Q: The target is a bacterial putative pterin-4-alpha-carbinolamine dehydratase: MHTPPSHPTPLLQQRCSHQTGPALDDSQAASLLTQLTAWDIQRAAQGDSAAVVLTRTFTFSDFHRTMAFVNAVAWIVHEQDHHPDLTVGYSRCTVNWSTHSVGGLSVNDFICAARIDALVA

The starting nanobody is: QLQLVESGGGLVQPGGSLRLSCEASGFTISLGTIYWYRQAPGKQRELVAFILSVGNPYYADSVKGRFTISRDNAKNTVYLQMNSLRPEDTAIYYCAKFNFLKPDAADYWGKGTPVTVSS

The predicted pose of the binder on its target:
């Protein structure tokens, strides 16, 4: 039996693992969001089964920089075995996290988002 | 301005080891994410490894288990320990820092340190 620390374990010290549910509730997601920079939780229009994503759009000076970011993200998500949806433009990349196995957000989405925050810092 | 200086390259036989250093100088800054690239003669520059500010490392498949990237933030230095070197590891090794969030800021590249693995 262990007493959790007075501060939550930093997301960067956690690793993705298989998630079987349930999805995080709003209070849990909001708490984890405090460990991130400039990410937002968005809900799709009513009736969309993939309704909740953790999202951030990154902006770059040119396509070379955009793709350097995308390639580094690919290495992180491969290592964590948890993958986002990416929308890649000339000078932008939108990263959308969700966890299909739980039908919403899981801690994995936040673990990976924190790694992307650290990548760009 | 931030300068990155690589050192530790040289000639080594197959199976040997080298430790490369990437030292930042000229500024009081958090180094952030640092990348090691390499460029073999006649080839494109390729990403070898990178390390996040908090120490999480990432590697190309071709070097996993042989190379270890690490950092000493007190010395503003990132290391690449290269073990079990093979002739295909022969290249000029560069460290780099990218300014992803500052659209007009220049990227920082070192001038490179040559590594030759000869049989």
């Amino acid at each position: 039996m262990h007493t959790p620390p007075s501060h939550p374990t930093p997301l960067l010290q956690q690793r993705c693992s298989h998630q079987t549910g349930p999805a995080l509730d709003d209070s849990q997601a909001a708490s984890l969001l405090t460990q991130l920079t400039a990410w937002d939780i968005q809900r799709a229009a009513q009736g969309d089964s993939a309704a909740v994503v953790l999202t951030r759009t990154f902006t770059f000076s040119d396509f070379h920089r955009t793709m350097a970011f995308v390639n580094a993200v690919a290495w992180i998500v491969h290592e964590q075995d948890h993958h986002p949806d990416l929308t890649v433009g000339y000078s932008r990349c939108t990263v959308n996290w969700s966890t299909h196995s739980v039908g919403g957000l899981s801690v994995n989405d936040f673990i990976c988002a924190a790694r992307i925050d650290a990548l760009v810092a | 301005q931030l300068q990155l200086v690589e050192s530790g390259g040289g000639l080594v036989q197959p199976g040997g080891s080298l430790r490369l250093s990437c030292e930042a100088s000229g500024f009081t800054i958090s180094l952030g994410t640092i990348y090691w690239y390499r460029q073999a003669p006649g080839k494109q520059r390729e990403l070898v490894a990178f390390i996040l500010s908090v120490g999480n490392p990432y590697y190309a498949d071709s070097v996993k288990g042989r190379f270890t990237i690490s950092r000493d933030n007190a010395k503003n230095t990132v290391y690449l320990q290269m073990n079990s070197l093979r002739p295909e590891d022969t290249a000029i090794y560069y460290c780099a820092k990218f300014n992803f969030l500052k659209p007009d800021a220049a990227d920082y590249w070192g001038k490179g340190t040559p590594v030759t693995v000869s049989s």

A: Every structure and every effect on binding here is a computed prediction, not a measurement.

Q: Numbering each chain sequentially, what comes of changing the nanobody's I to V at position 29 and F to K at position 100?

A: I29 in CDR1 has no lasting target contact, while F100 in CDR3 rests against target F60, A68, F69 and V120. The variant is a far poorer predicted binder, with no reliable placement. A charge in that hydrophobic patch is a plausible cause, though this round cannot separate the mutations.

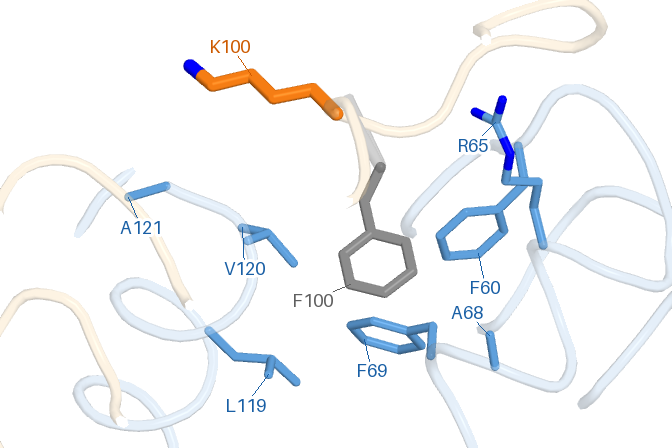
F to K at position 100, overlaid on the earlier pose near target F60, F69 and V120, with the old side chain gray, the new orange and target residues blue. The close-ups each come from a single predicted structure, whose polar contacts are dashed; the text goes by what most predictions agree on, which may be fewer bonds.

Q: What about F to R at position 100 with P to I at position 103?

A: F100 occupies that same patch, and P103, also in CDR3, touches target S61. The pair is predicted to destabilize the complex greatly, leaving its geometry uncertain. Arginine probably suits the nonpolar surface badly, and losing proline may loosen the loop.

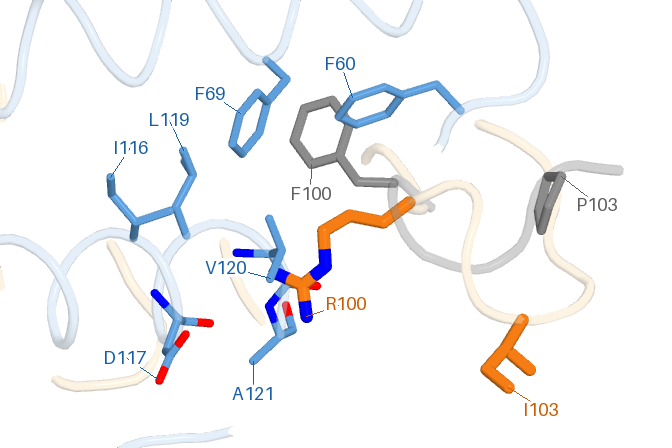
F to R at position 100 and P to I at position 103, overlaid on the earlier pose near target F60, F69 and V120.

Q: And Y to N at position 58 with N to D at position 99?

A: Y58 in CDR2 lies against target W75, I76 and E79, and the backbone of N99 in CDR3 hydrogen-bonds to target R65. This is a poorer predicted binder, without a trustworthy pose. Asparagine may be too small to cover that helix, but either mutation could be responsible.

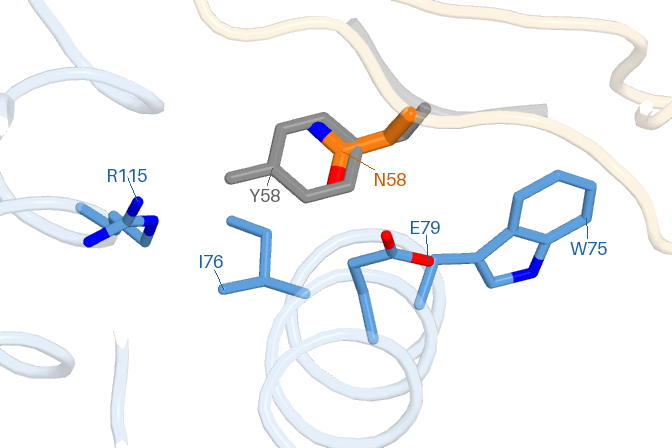
Y to N at position 58, with target W75, I76 and E79.

Q: How does Y to H at position 58 do alone?

A: Replacing the ring that meets target W75, I76 and E79 is predicted to destabilize the complex. The new contacts are uncertain, but histidine, like asparagine, is smaller than tyrosine and probably offers too little nonpolar surface.

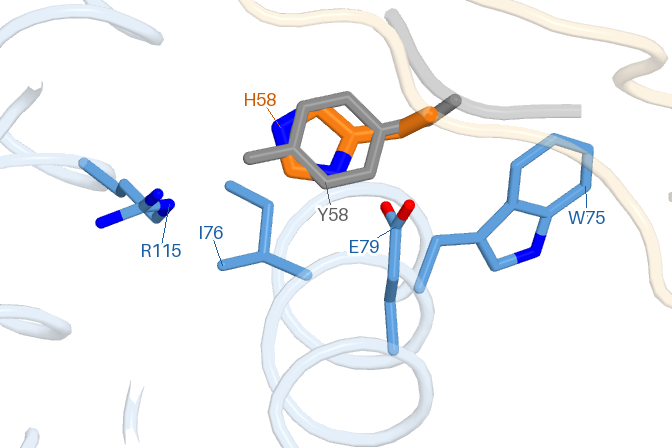
Y to H at position 58, with target W75, I76 and E79.

Q: And F to K at position 100 by itself?

A: Without the ring against target F60, A68, F69 and V120, the nanobody is a much poorer predicted binder. No dependable pose emerges. This mutation alone suffices for a large loss, presumably because burying lysine's charge is costly.

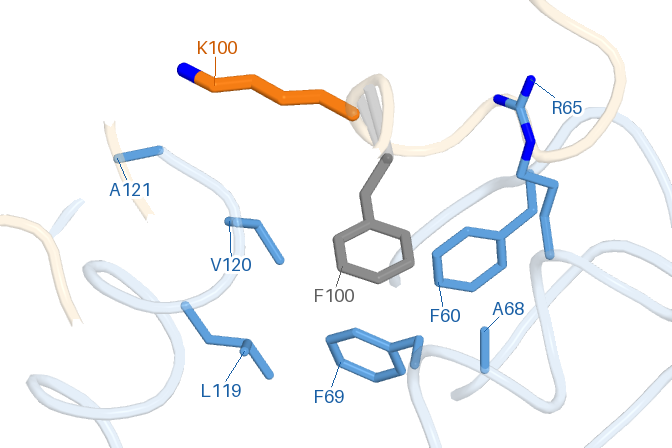
F to K at position 100, overlaid on the earlier pose beside target F60, A68, F69 and V120.

Q: What happens with T to M at position 33?

A: T33 in CDR1 hydrogen-bonds to the backbone of target A118 and L119. Methionine is predicted to destabilize the complex severely. Its placement is unresolved, but it lacks threonine's hydroxyl and may crowd the end of the target helix.

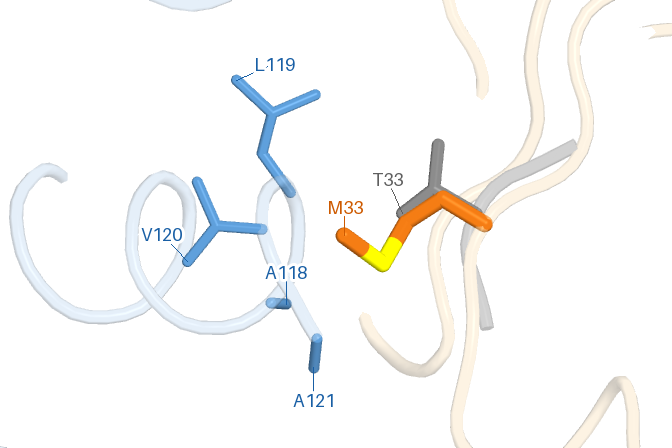
T to M at position 33, overlaid on the earlier pose near target A118 and L119.

Q: What of F to K at position 100 plus K to D at position 102?

A: F100 sits in the hydrophobic patch, while K102 in CDR3 only grazes target R65. The result is a far poorer predicted binder that cannot be placed reliably. The nearby acid evidently does not compensate for lysine at position 100.

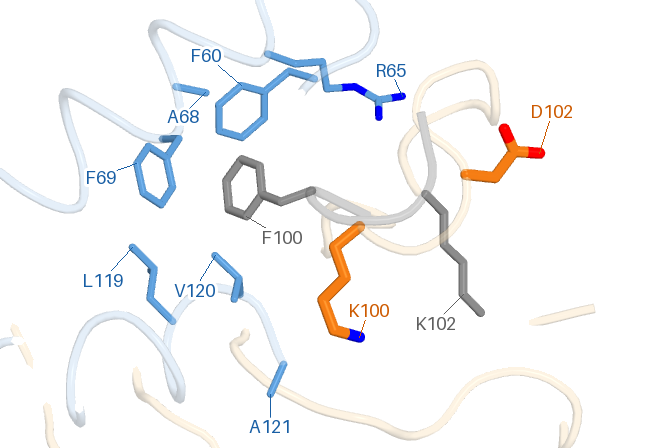
F to K at position 100 and K to D at position 102, overlaid on the earlier pose near target F60, R65 and F69.

Q: How about N to L at position 56?

A: N56 in CDR2 hydrogen-bonds to the backbone of target L12. The mutation is predicted to stabilize the complex, and this variant replaces the start as the working design. L56 leans on target R115, and packing along arginine's aliphatic stem may be worth more than the lost hydrogen bond.

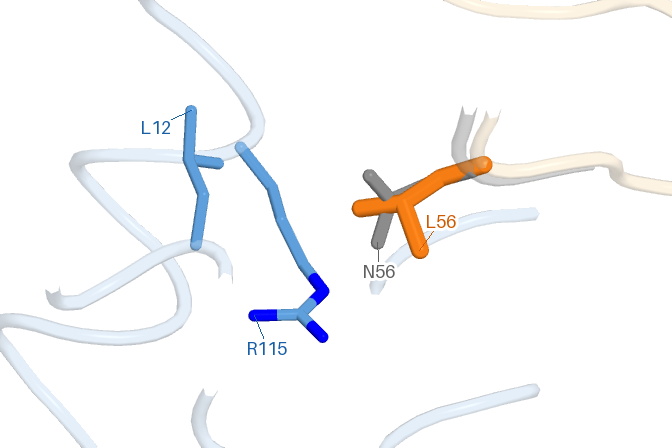
N to L at position 56, with target L12 and R115.

Q: On that background, what do F to K at position 100 and K to D at position 102 do?

A: F100 still meets the hydrophobic patch, and K102 still brushes target R65. The pair is again predicted to destabilize the complex greatly, with no clear pose. The nanobody's L56 apparently cannot make up for the missing ring.

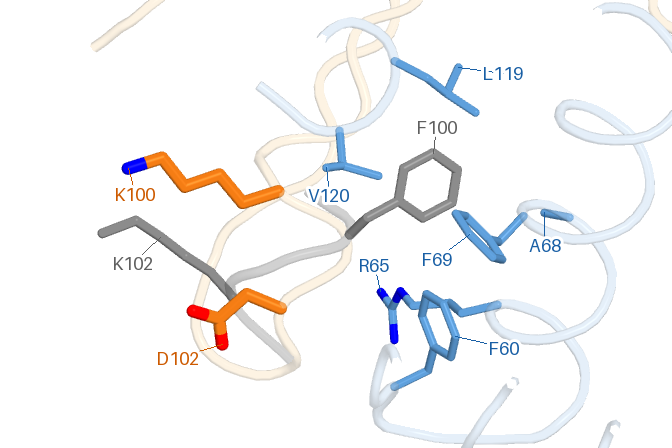
F to K at position 100 and K to D at position 102, with target F60, R65 and F69.

Q: And T to S at position 33 with Y to K at position 58?

A: T33 bonds to the backbone of target A118 and L119 and also rests on L119, while Y58 covers target W75, I76 and E79. This makes a much poorer predicted binder, whose contacts are uncertain. Serine keeps a hydroxyl but loses a methyl, and lysine has no ring, so packing could suffer at either site.

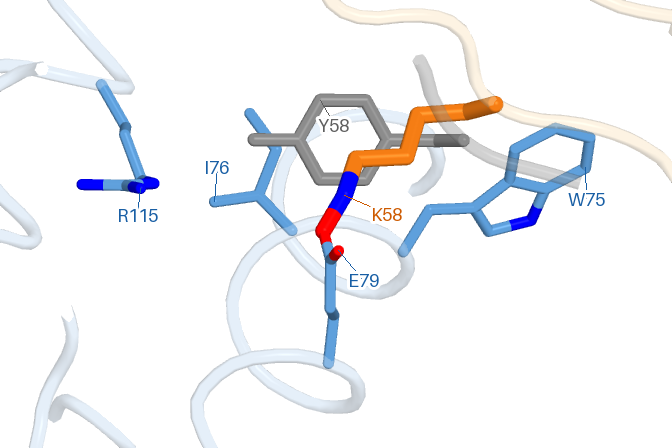
Y to K at position 58, with target W75, I76 and E79.

Q: What follows from K to Y at position 102 and P to H at position 103?

A: K102 skims target R65, while P103 touches target S61 and here makes a backbone hydrogen bond to R65. Together the mutations are predicted to destabilize the complex. Y102 finds no consistent partner, and H103 keeps only a faint contact with target S61. Proline's rigidity may help shape the loop, though its effect is not isolated.

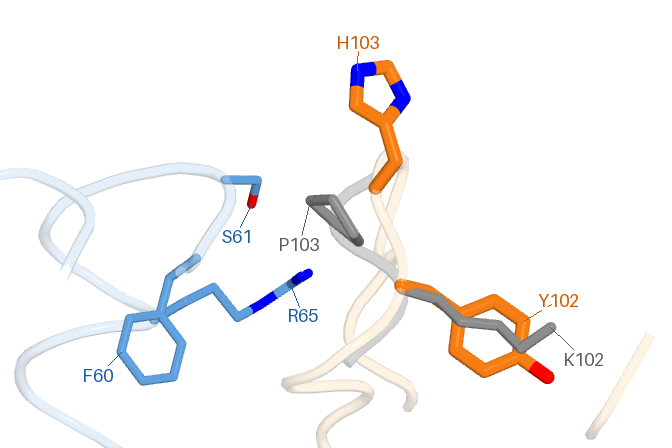
K to Y at position 102 and P to H at position 103, with target F60, S61 and R65.

Q: What about F to H at position 100?

A: Phenylalanine contacts target F60, A68, F69 and V120, and histidine gives a poorer predicted binder. H100 retains only V120, while the nanobody's P103 now reaches target F60. The loss is smaller than with lysine, suggesting that a flat ring partly fits even when polar.

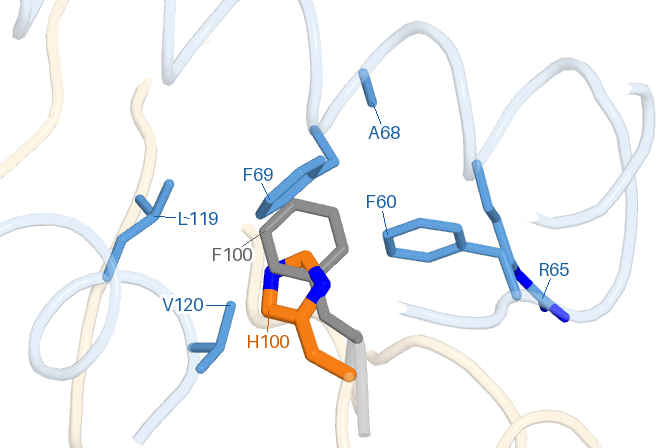
F to H at position 100, with target F60, A68, F69 and V120.

Q: And F to Y at position 98?

A: F98 in CDR3 has no persistent contact with the target. Tyrosine makes a better predicted binder and joins the working design. Y98 settles against target A68, probably extending the packing around the nanobody's F100. No bond to the target explains the hydroxyl's role.

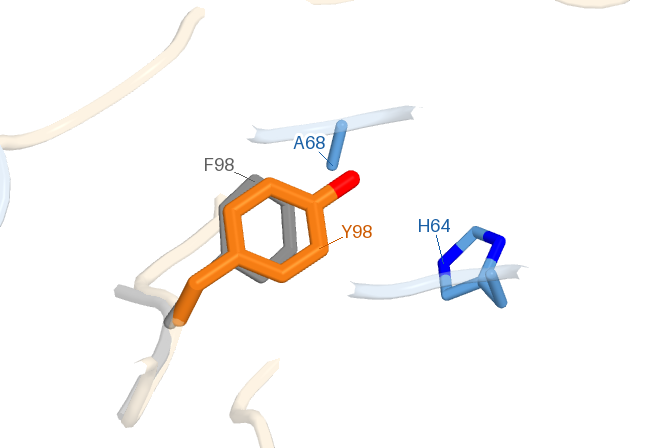
F to Y at position 98, with target H64 and A68.

Q: How do Y to R at position 59 and K to D at position 102 fare?

A: Y59 in CDR2 hardly reaches target W75, and the backbone of K102 now hydrogen-bonds to target R65. The pair is predicted to stabilize the complex, so both enter the working design. Those contacts persist, and the nanobody's F100 gains packing against R65. An acid may suit that arginine's surroundings better than lysine does, but neither mutation can take sole credit.

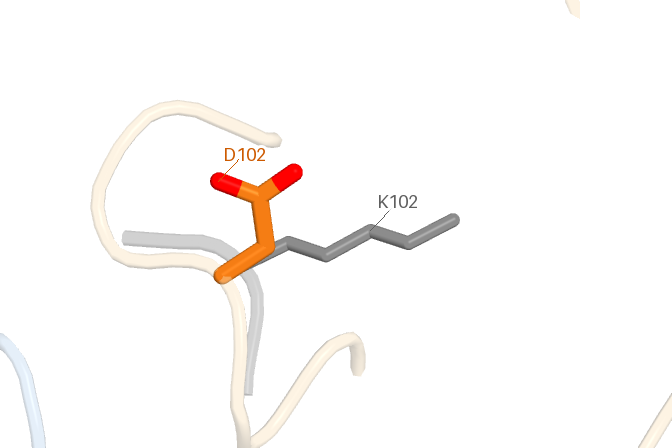
K to D at position 102, with no target residue near enough to draw.

Q: What about L to I at position 56 with L to Y at position 101?

A: L56 rests on target R115, and L101 in CDR3 on target V120. This variant is a far poorer predicted binder. I56 shifts to target L12, and Y101 keeps V120 while adding a hydrogen bond to target R56, but the nanobody's F100 loses target A68. Tyrosine's bulk may displace the loop, although these contacts do not fully explain so large a drop.

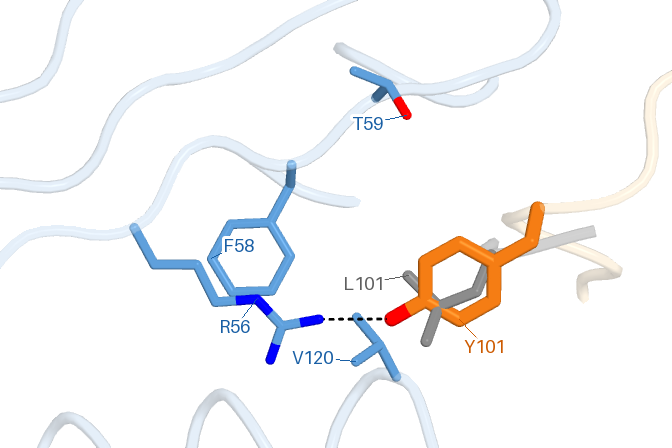
L to Y at position 101, with target R56, F58 and V120.

Q: And F to I at position 100?

A: F100 now nestles among target F60, R65, A68, F69 and V120. Isoleucine is predicted to destabilize the complex greatly. It keeps only F60 and F69. Although the nanobody's L101 gains target F58, its Y98 loses target A68, and its D102 backbone bond and D107 packing with target R65 disappear. Hydrophobicity alone seems insufficient, and the flat ring probably supports the surrounding loop.

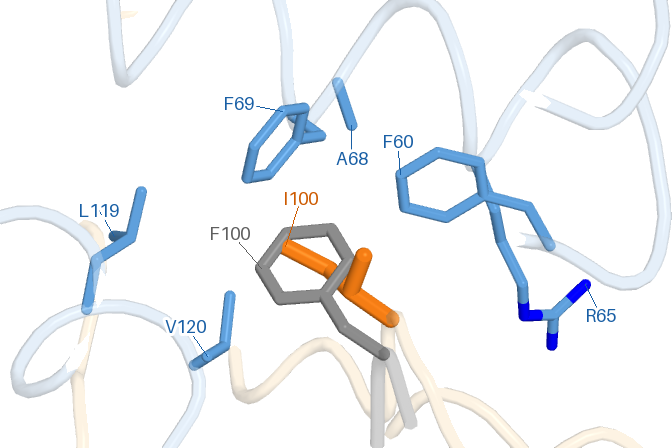
F to I at position 100, with target F60, R65, A68 and F69.

Q: What does R to V at position 59 do?

A: R59 makes only glancing contact with target W75. Predicted binding is essentially unchanged, and the working design keeps arginine. Valine touches W75 just as lightly, suggesting that this side chain matters little.

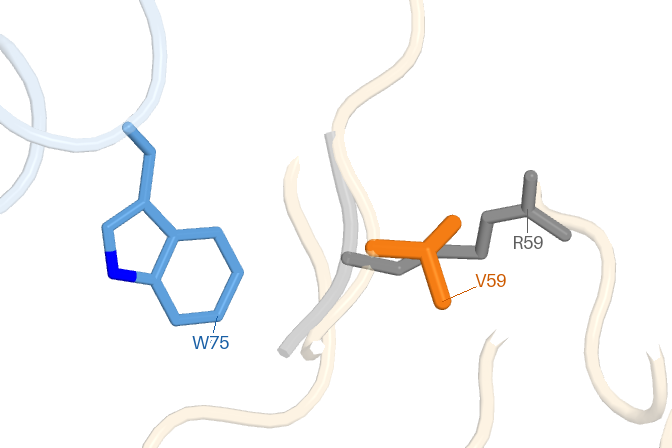
R to V at position 59, with target W75.

Q: And F to M at position 50?

A: F50 in CDR2 presses against target A72, W75, I76 and L119. Methionine yields a poorer predicted binder. It reaches the same residues, and the nanobody's T33 and V54 even gain packing on target L119 and A118, respectively, so the contacts do not explain the loss. A rigid ring may simply fill the space better than a flexible chain.

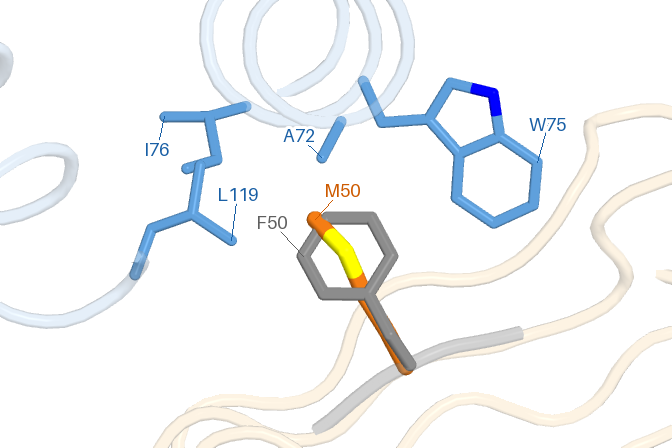
F to M at position 50, with target A72, W75, I76 and L119.

Q: Which design comes out best overall?

A: It carries N to L at position 56, Y to R at position 59, F to Y at position 98 and K to D at position 102. It is a far better predicted binder than the start, with a confidently modelled interface.

Its sequence is: QLQLVESGGGLVQPGGSLRLSCEASGFTISLGTIYWYRQAPGKQRELVAFILSVGLPYRADSVKGRFTISRDNAKNTVYLQMNSLRPEDTAIYYCAKYNFLDPDAADYWGKGTPVTVSS

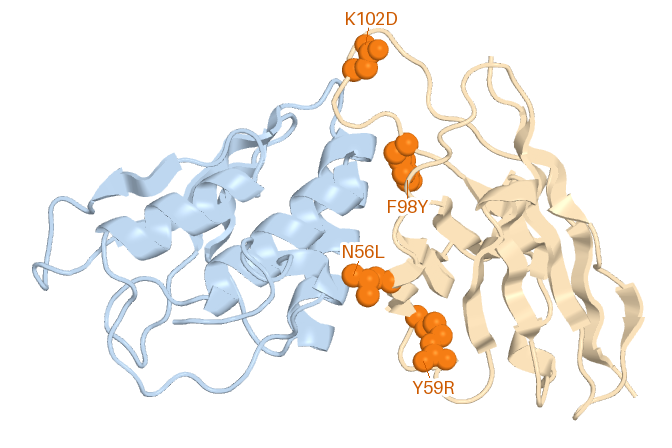
The whole final complex, with the target pale blue, the nanobody pale orange and side chains that differ from the start as orange spheres.

Q: So what does this target want from a binder?

A: The predictions favor aromatic rings on its nonpolar surfaces: nanobody F100 among target F60, A68, F69 and V120, nanobody Y98 on target A68, and nanobody F50 and Y58 over target W75 and I76. They also favor leucine at position 56 against target R115, and the small hydroxyl-bearing T33 at the backbone of target A118 and L119. Target R65 is held by the backbones of nanobody N99, D102 and A105 and a salt bridge from D107, while position 59 appears tolerant.

Above all, the predictions argue against a positive charge or isoleucine at position 100 and methionine at position 33. They also disfavor histidine at position 100, smaller polar residues at position 58 and a flexible replacement for the ring at position 50.